The target is V-type ATP synthase subunit F from Eubacteriales.

Target sequence: MYKIGVIGDKDSILGFKAVGMSVFPVTTPSEAQETLERIAEEQYAVIYITEHIAKDIVKTIEKYNERRFPAIIPIPGNQGSLGIGMSSIKKSVERAVGADILFRDN

Starting minibinder sequence: SGEEEERQKRIFESVVLKFNIAYWLLAGVKYIDENGGGEAREELKGIIKEEVLEMINNIYKEAKEQTKRPGILAFVEAEYEELKKLIAQ

This is the structural model for those sequences.
């Protein structure tokens, strides 16, 4: 069936592998372009790409704007606190019962 | 702190990371809504929601297997229920 892929710098996307996502670490815009073009022809419905990488290959990403699949979705990278306005992540930590014990040395 | 406390910290950190990823993936639904795309894009939102639901089910199951610590389990329950509400629209 359709899959979800993640393209980006290693430090930003390594965690996605921990939840079973297909991850594609890239370092240069050339690598990112080649990777996106390759996997866009596979059975991916959605490809997430970190913003830092996406900005360097906008022309490549725009090729897929008119296609039914895949959707190319930019996400904040490892620098998430610099570009993320998603307060729900921070609130998740605040709601933990007993988190006080886990965040303090005994 | 002992080895057990360090293990519990690692379990909690792992659970926090996984739920954060689930929220980031689900934010893709908002991105699709904001950028339009017709009927095919509605299907994509469903695919994302299905994947996130499966992910949080696995997080919940794994956490129950890994720890008896009430604080960690309460956190897991709260995040699981919140994400289920966000998925079910």
């Amino acid at each position: 069936m359709y899959k979800i892929g993640v393209i980006g710098d290693k430090d930003s996307i390594l965690g996605f592998k921990a939840v079973g996502m297909s991850v594609f670490p890239v370092t240069t815009p050339s690598e990112a372009q080649e990777t996106l073009e390759r996997i866009a022809e596979e059975q991916y419905a959605v490809i997430y790409i970190t913003e830092h990488i996406a900005k360097d290959i906008v022309k490549t990403i725009e090729k897929y704007n008119e296609r039914r699949f895949p959707a190319i979705i930019p996400i904040p990278g490892n620098q998430g606190s610099l570009g993320i306005g998603m307060s729900s992540i921070k609130k998740s930590v605040e709601r933990a019962v007993g988190a006080d014990i886990l965040f303090r040395d005994n | 702190s002992g080895e057990e406390e360090e293990r519990q910290k690692r379990i909690f950190e792992s659970v926090v990371l996984k739920f954060n990823i689930a929220y980031w993936l689900l934010a893709g639904v908002k991105y699709i809504d904001e950028n339009g795309g017709g009927e095919a894009r509605e299907e994509l939102k469903g695919i994302i929601k299905e994947e996130v639901l499966e992910m949080i089910n696995n997080i919940y199951k794994e956490a129950k297997e890994q720890t008896k610590r009430p604080g960690i389990l309460a956190f897991v329950e709260a995040e699981y229920e919140e994400l289920k509400k966000l998925i079910a629209q």

Every structure and binding outcome described here is a computational prediction rather than a measurement.

The first variant changes the binder's G to M at position 28 and I to V at position 47. In helix 1, G28 only grazes target Y48 and I73, while I47 in helix 2 rests on target Y2 and I4. The predicted verdict is a large loss, so the starting sequence remains the working design. No reliable bound arrangement emerges, leaving no contacts to inspect. Possibly methionine cannot fit where glycine sits.

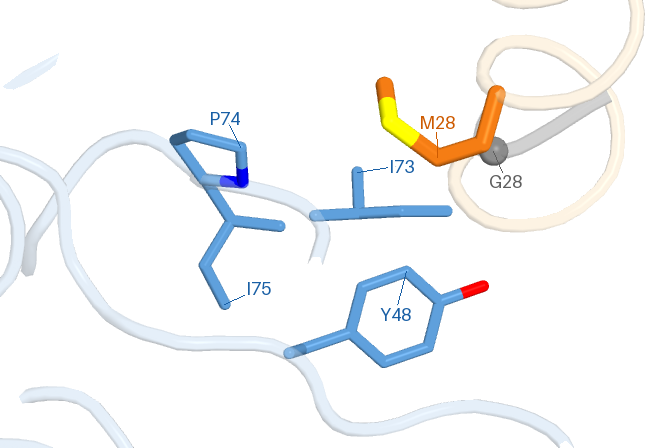
G to M at position 28, with the old residue in gray, the new side chain in orange and target Y48, I73, P74 and I75 in blue. Each close-up shows one of several predicted models, with close polar atoms joined by dashes; a bond that most other predictions lack is treated as absent in the text.

The next variant has I to A at position 21 and G to R at position 36. I21, in helix 1, lies against target G15 and F16; the loop residue G36 has no lasting contact. Carrying both mutations, the binder is greatly improved in predicted binding and becomes the working design. A21 keeps both contacts and adds target V19. R36 hydrogen bonds to the backbone of target R67 and R68 and touches A71, while binder R41 gives up its hold on R67 and A71. A closer fit of helix 1, the new hydrogen bonds or both could be responsible.

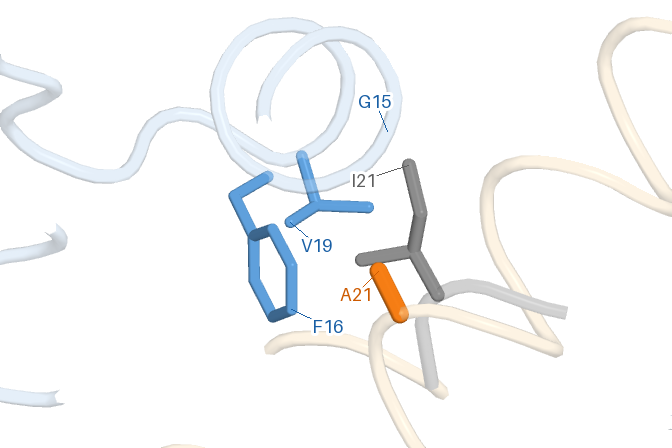
I to A at position 21, beside target G15, F16 and V19.

N to H at position 20 is paired with A to Q at position 21. N20 just brushes target M86, and A21 sits on target G15, F16 and V19. The pair pushes modelled binding sharply downward. The new residues keep the same partners, but binder L17 loses target G15 and binder K18 loses target A18, suggesting that this stretch of helix 1 sits less snugly.

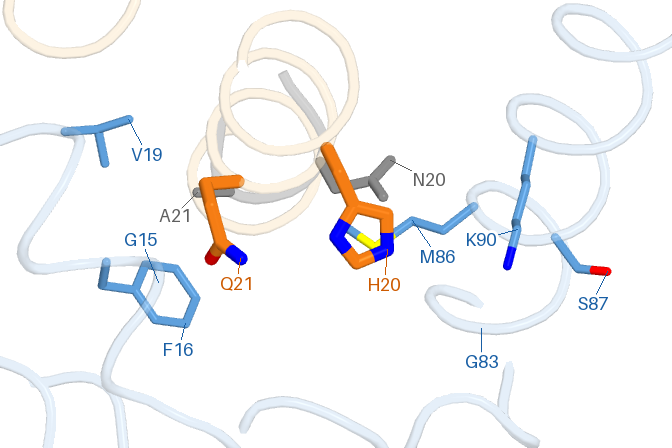
A to Q at position 21 and N to H at position 20, with target G15, F16, V19 and M86.

Another variant combines Y to F at position 31, E to L at position 51 and F to A at position 75, one in each helix. Y31 contacts target I73 and P74, E51 target I4 and M21, and F75 target V93. Once these are in the sequence, affinity is expected to be lower. F31 keeps the tyrosine's partners, but L51 loses M21 and A75 makes no stable contact. These gaps may outweigh new contacts elsewhere with target F103 and N106.

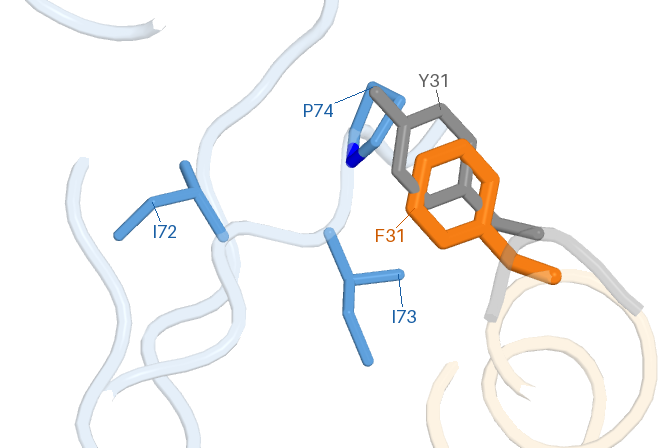
Y to F at position 31, next to target I72, I73 and P74.

In helix 2, L to I at position 44 comes with I to K at position 47. L44 nestles among target A45, F69 and A71, and I47 now meets target I4 and A45. The mutations are predicted to leave the binder holding the target less tightly. I44 misses A45, and K47 trades its packing for a hydrogen bond to the backbone of target Y2, probably a poor exchange on this nonpolar surface.

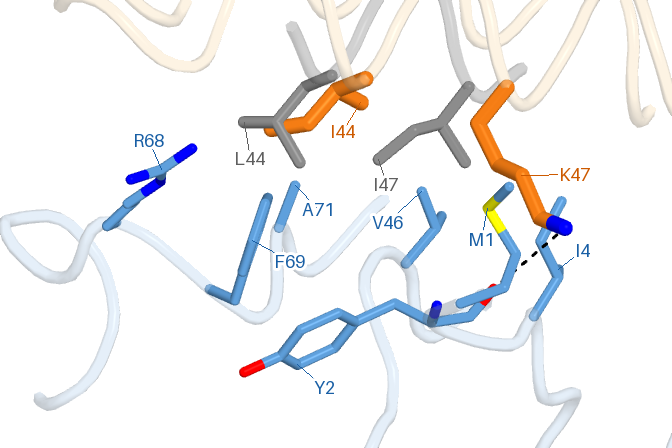
L to I at position 44 and I to K at position 47, with target Y2, I4, F69 and A71.

Next come K to N at position 18, R to K at position 36 and E to I at position 43. K18 touches target A18 and V19, R36 bonds to the backbone of target R67 and R68, and E43 forms a salt bridge with target R68 while touching F69. The computed verdict is a loss. N18 retains only V19, K36 loses the bond to R68, and I43 keeps F69 without the salt bridge. A weaker grip around R68 is a plausible cause, since lysine offers fewer hydrogen bonds than arginine and isoleucine has no charge.

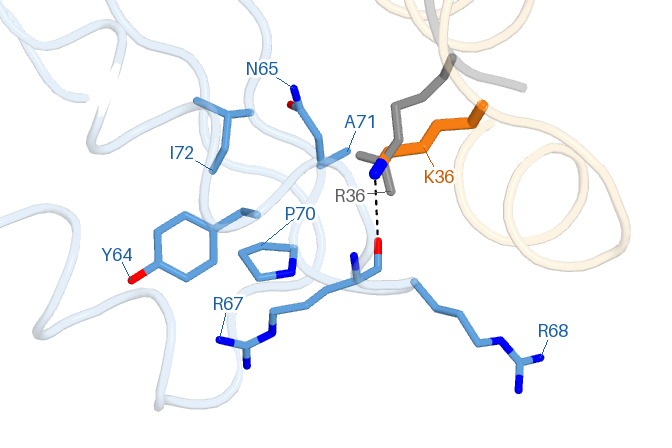
R to K at position 36, near target R67, R68 and A71.

W to A at position 24 is tried with I to W at position 47. W24, in helix 1, covers target F16, I75 and P76, and I47 contacts target I4 and A45. Relative to the working design, this variant is impaired in predicted binding. A24 reaches only F16, whereas W47 spreads over target Y2, K3, I4, A45 and V46. The binder shifts, separating its E43 from target F69 and its E51 from target M21, so the broader local contact may come at the expense of overall fit.

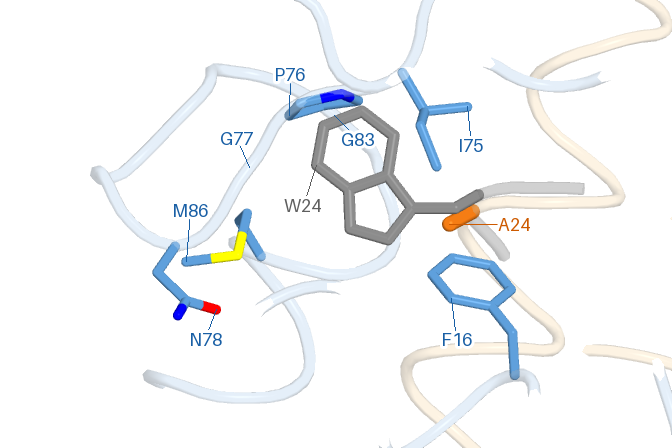
W to A at position 24, with target F16, I75 and P76.

The following variant has F to M at position 12, in helix 1, and R to Y at position 69, in a loop. F12 touches target I101 and R69 target R104. Together they move modelled binding essentially nowhere, and neither is kept. M12 finds target V93 and A96, while Y69 has no steady partner, so the gains and losses may roughly cancel.

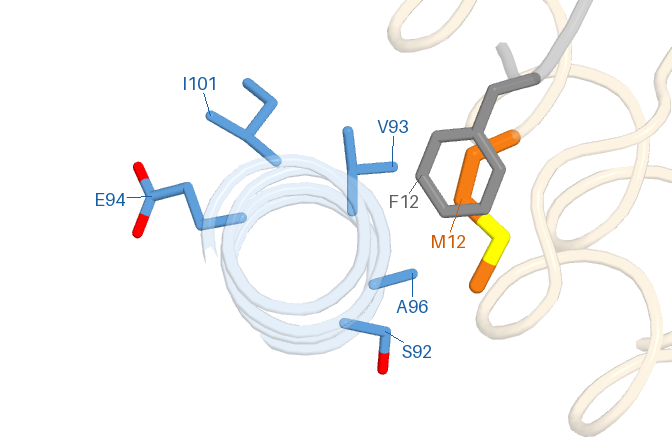
F to M at position 12, among target V93, A96 and I101.

A to Y at position 21 joins E to M at position 43 and L to M at position 44. A21 faces target G15, F16 and V19, E43 pairs with target R68, and L44 contacts target A45, F69 and A71. With these in place, predicted affinity is much lower. The binder repositions, Y21 loses V19, M43 cannot form the salt bridge and M44 loses A45. Both helices appear disturbed, and a new salt bridge from binder E39 to target R68 does not compensate.

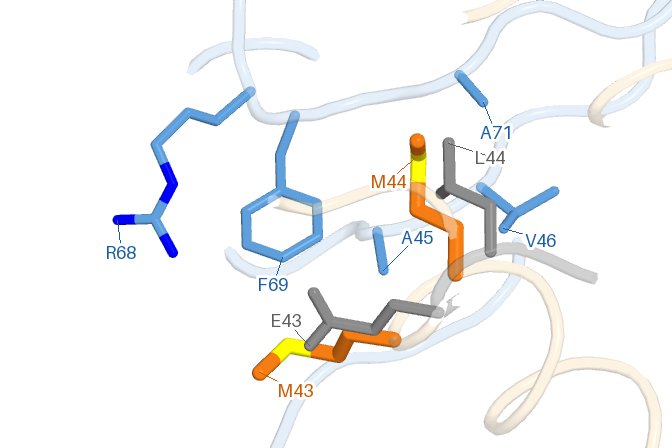
L to M at position 44 and E to M at position 43, with target A45, R68, F69 and A71.

Within helix 1, W to T at position 24 accompanies Y to W at position 31. W24 lies over target F16, I75 and P76, and Y31 over target I73 and P74. The pair is expected to leave the binder binding more tightly, and this becomes the working design. T24 keeps F16 and I75, W31 keeps both partners, and contacts appear between binder V16 and target V93 and between binder F75 and target S92. The larger ring at 31 may cover its patch better, or the smaller residue at 24 may let the helix settle.

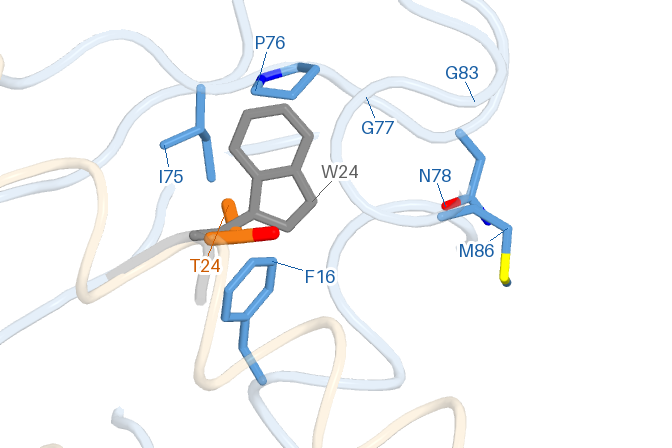
W to T at position 24, beside target F16, I75 and P76.

The next mutations are L to E at position 25 and L to K at position 44. L25 contacts target F16, M21 and Y48, with a backbone hydrogen bond to Y48, and L44 contacts target A45, F69 and A71. The prediction is a heavy loss. E25 lets go of F16, and K44 loses A45 despite gaining a hydrogen bond to the backbone of target R68. Burying charges in these hydrophobic patches probably costs more than that bond returns.

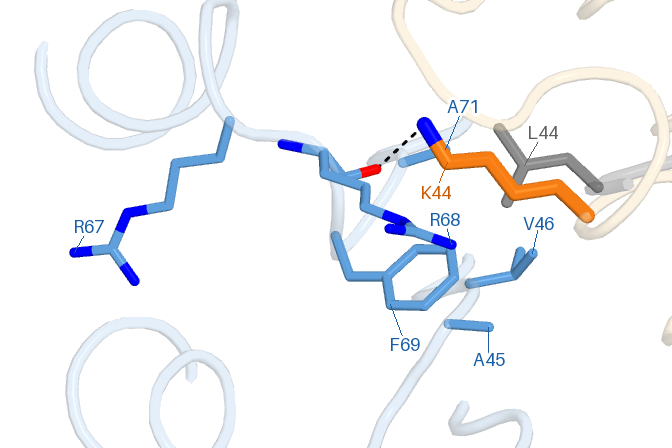
L to K at position 44, with target A45, R68, F69 and A71.

Another variant carries L to I at position 25, W to R at position 31 and I to V at position 47. L25 sits against target F16, M21 and Y48, W31 against target I73 and P74, and I47 against target I4 and A45. Modelled binding is impaired compared with the working design. I25 and V47 keep those partners. R31 touches I73, bonds to the backbone of P74 and forms a salt bridge with the target's E51. However, binder I32 loses target I73 and the binder's own E51 loses target M21, suggesting looser packing that the polar contacts cannot offset.

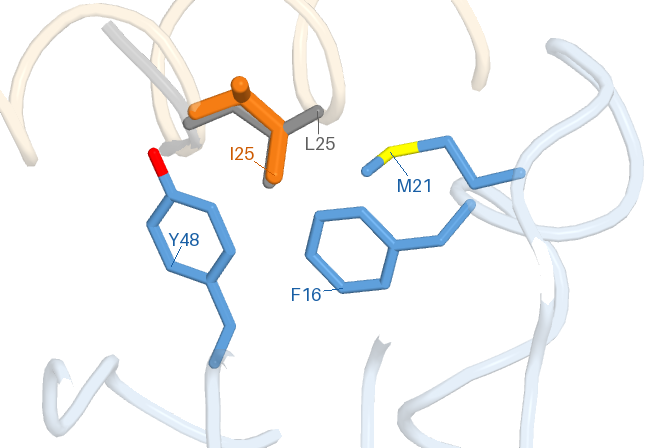
L to I at position 25, against target F16, M21 and Y48.

V to F at position 16, L to H at position 25 and G to W at position 71 are tested together. V16 touches target V93, L25 touches target F16, M21 and Y48, and G71 in helix 3 has no regular partner. The set pushes predicted binding downward. The binder moves, leaving F16 only skimming target S92 and W71 on target L102. H25 gains target I4 and another hydrogen bond to Y48 but loses target F16, and binder I47 and E51 both come off target I4. The rearrangement seems to sacrifice useful nonpolar contact.

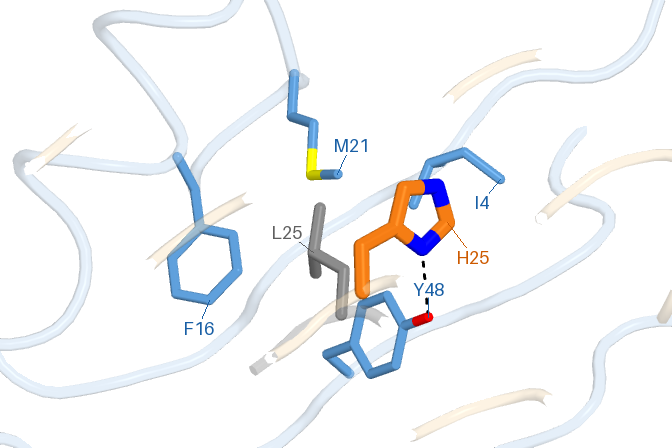
L to H at position 25, with target I4, F16, M21 and Y48.

K to L at position 18 is combined with E to G at position 51. K18 lies along target A18 and V19, and E51 along target I4 and M21. Once both are present, computed affinity is lower. L18 preserves the lysine's contacts, but G51 has no side chain to reach the target. That lost packing is a likely cause, and glycine may also loosen helix 2.

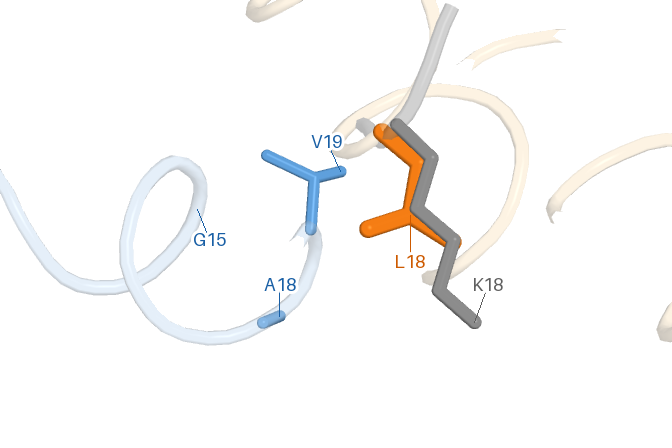
K to L at position 18, near target G15, A18 and V19.

A further helix 1 variant has A to R at position 21 and Y to H at position 23. A21 currently touches target G15 and F16, and Y23 touches target I89. The binder is predicted to hold on about as tightly as before, and the working design stays. R21 adds target V19 and H23 adds target G85, while binder L17, K18 and F75 lose contacts. Position 21 can evidently take a long residue in this setting, perhaps because arginine can bend its charged tip toward solvent.

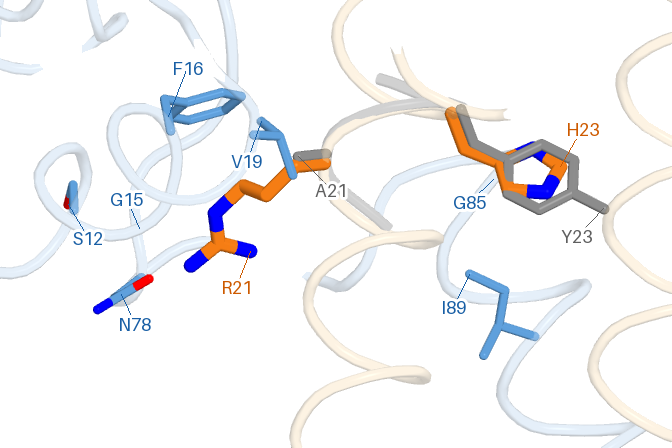
A to R at position 21 and Y to H at position 23, with target G15, F16, V19, G85 and I89.

Next are L to H at position 17, A to E at position 40 and E to M at position 50. L17 meets target G15, A40 meets target R68, and E50 has no persistent contact. The predicted verdict is neutral, and none is carried forward. H17 leaves G15 and just brushes target S81, E40 still rests on R68, and M50 stays unengaged. Binder A21 also loses G15, so contact with this glycine may contribute little.

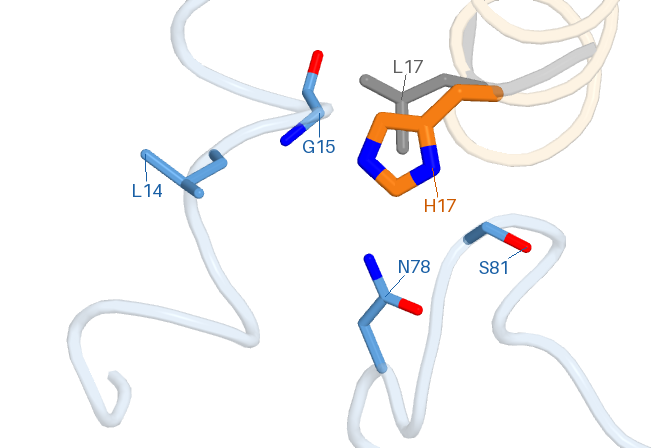
L to H at position 17, with target L14, G15, N78 and S81.

F to Y at position 12 comes with G to V at position 28 and W to M at position 31. F12 contacts target V93 and L102, G28 lightly meets target Y48 and I73, and W31 covers target I73 and P74. With these mutations, the binder is severely impaired in predicted binding. It cannot be placed on the target with confidence, so contacts offer no explanation. Both variants that replace G28 behave this way, hinting at a lack of room there, although neither isolates that mutation.

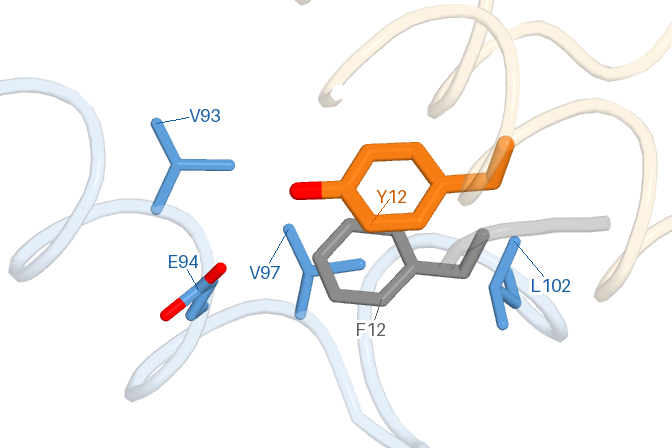
F to Y at position 12, near target V93, E94, V97 and L102.

In helix 2, A to K at position 40 is paired with E to D at position 51. A40 touches target R68, and E51 spans target I4 and M21. The pair drives modelled binding downward. K40 places a positive charge next to that of R68, and the shorter D51 reaches I4 but not M21. Repulsion, lost reach or both could account for the drop.

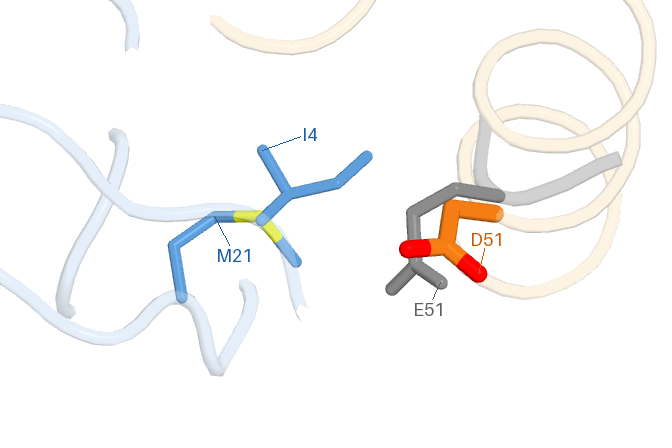
E to D at position 51, beside target I4 and M21.

Y to R at position 23, K to E at position 30 and M to I at position 55 make up another variant. Y23 touches target I89, K30 has no stable contact, and M55 in helix 2 lies on target V19 and M21. With these in the sequence, affinity is expected to be higher, and the working design takes all three. The contacts do not explain why: neither R23 nor E30 steadily engages the target, I55 keeps only V19, and binder V16 and E79 lose contacts with target V93 and S92 respectively.

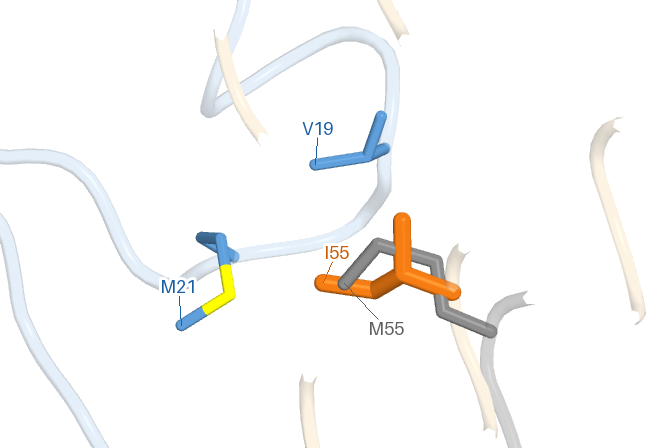
M to I at position 55, with target V19 and M21.

This variant is the best of the series, with predicted binding far better than that of the start. It carries I to A at position 21, Y to R at position 23, W to T at position 24, K to E at position 30, Y to W at position 31, G to R at position 36 and M to I at position 55.

Final sequence: SGEEEERQKRIFESVVLKFNAARTLLAGVEWIDENRGGEAREELKGIIKEEVLEIINNIYKEAKEQTKRPGILAFVEAEYEELKKLIAQ

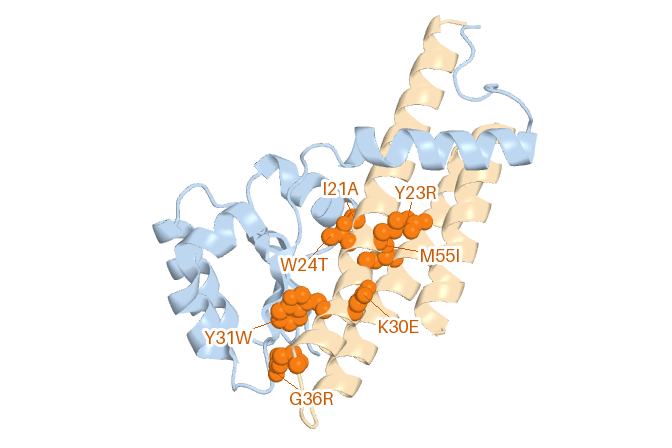
The whole final complex, with the target pale blue, the binder pale orange and the side chains that differ from the start as orange spheres.

The predictions favor a binder that covers this target's nonpolar surface with helices 1 and 2 and makes polar contacts around target R67 and R68. Because the mutations come in groups, each positional preference is an inference. In helix 1, the favored residues are alanine at 21 against target G15 and F16, threonine at 24 against target F16 and I75, leucine at 25 on target F16, M21 and Y48, glycine at 28, and a large aromatic at 31 over target I73 and P74. In helix 2, they are leucine at 44, the only residue tried there that reaches target A45, isoleucine at 47 on target I4 and A45, glutamate at 51 spanning target I4 and M21, and isoleucine at 55 on target V19. Arginine at 36 and glutamate at 43 supply the backbone hydrogen bonds and the salt bridge, and phenylalanine at 75 brings helix 3 onto target V93.

The predictions disfavor variants that add a side chain at 28, bury a charge at 25 or 44, shorten 51, remove the acid at 43 or put a positive charge at 40. At 21, glutamine and tyrosine accompany large predicted losses while arginine is tolerated, so size alone is a poor guide. Extra contacts that come with a shift of the whole binder are also disfavored.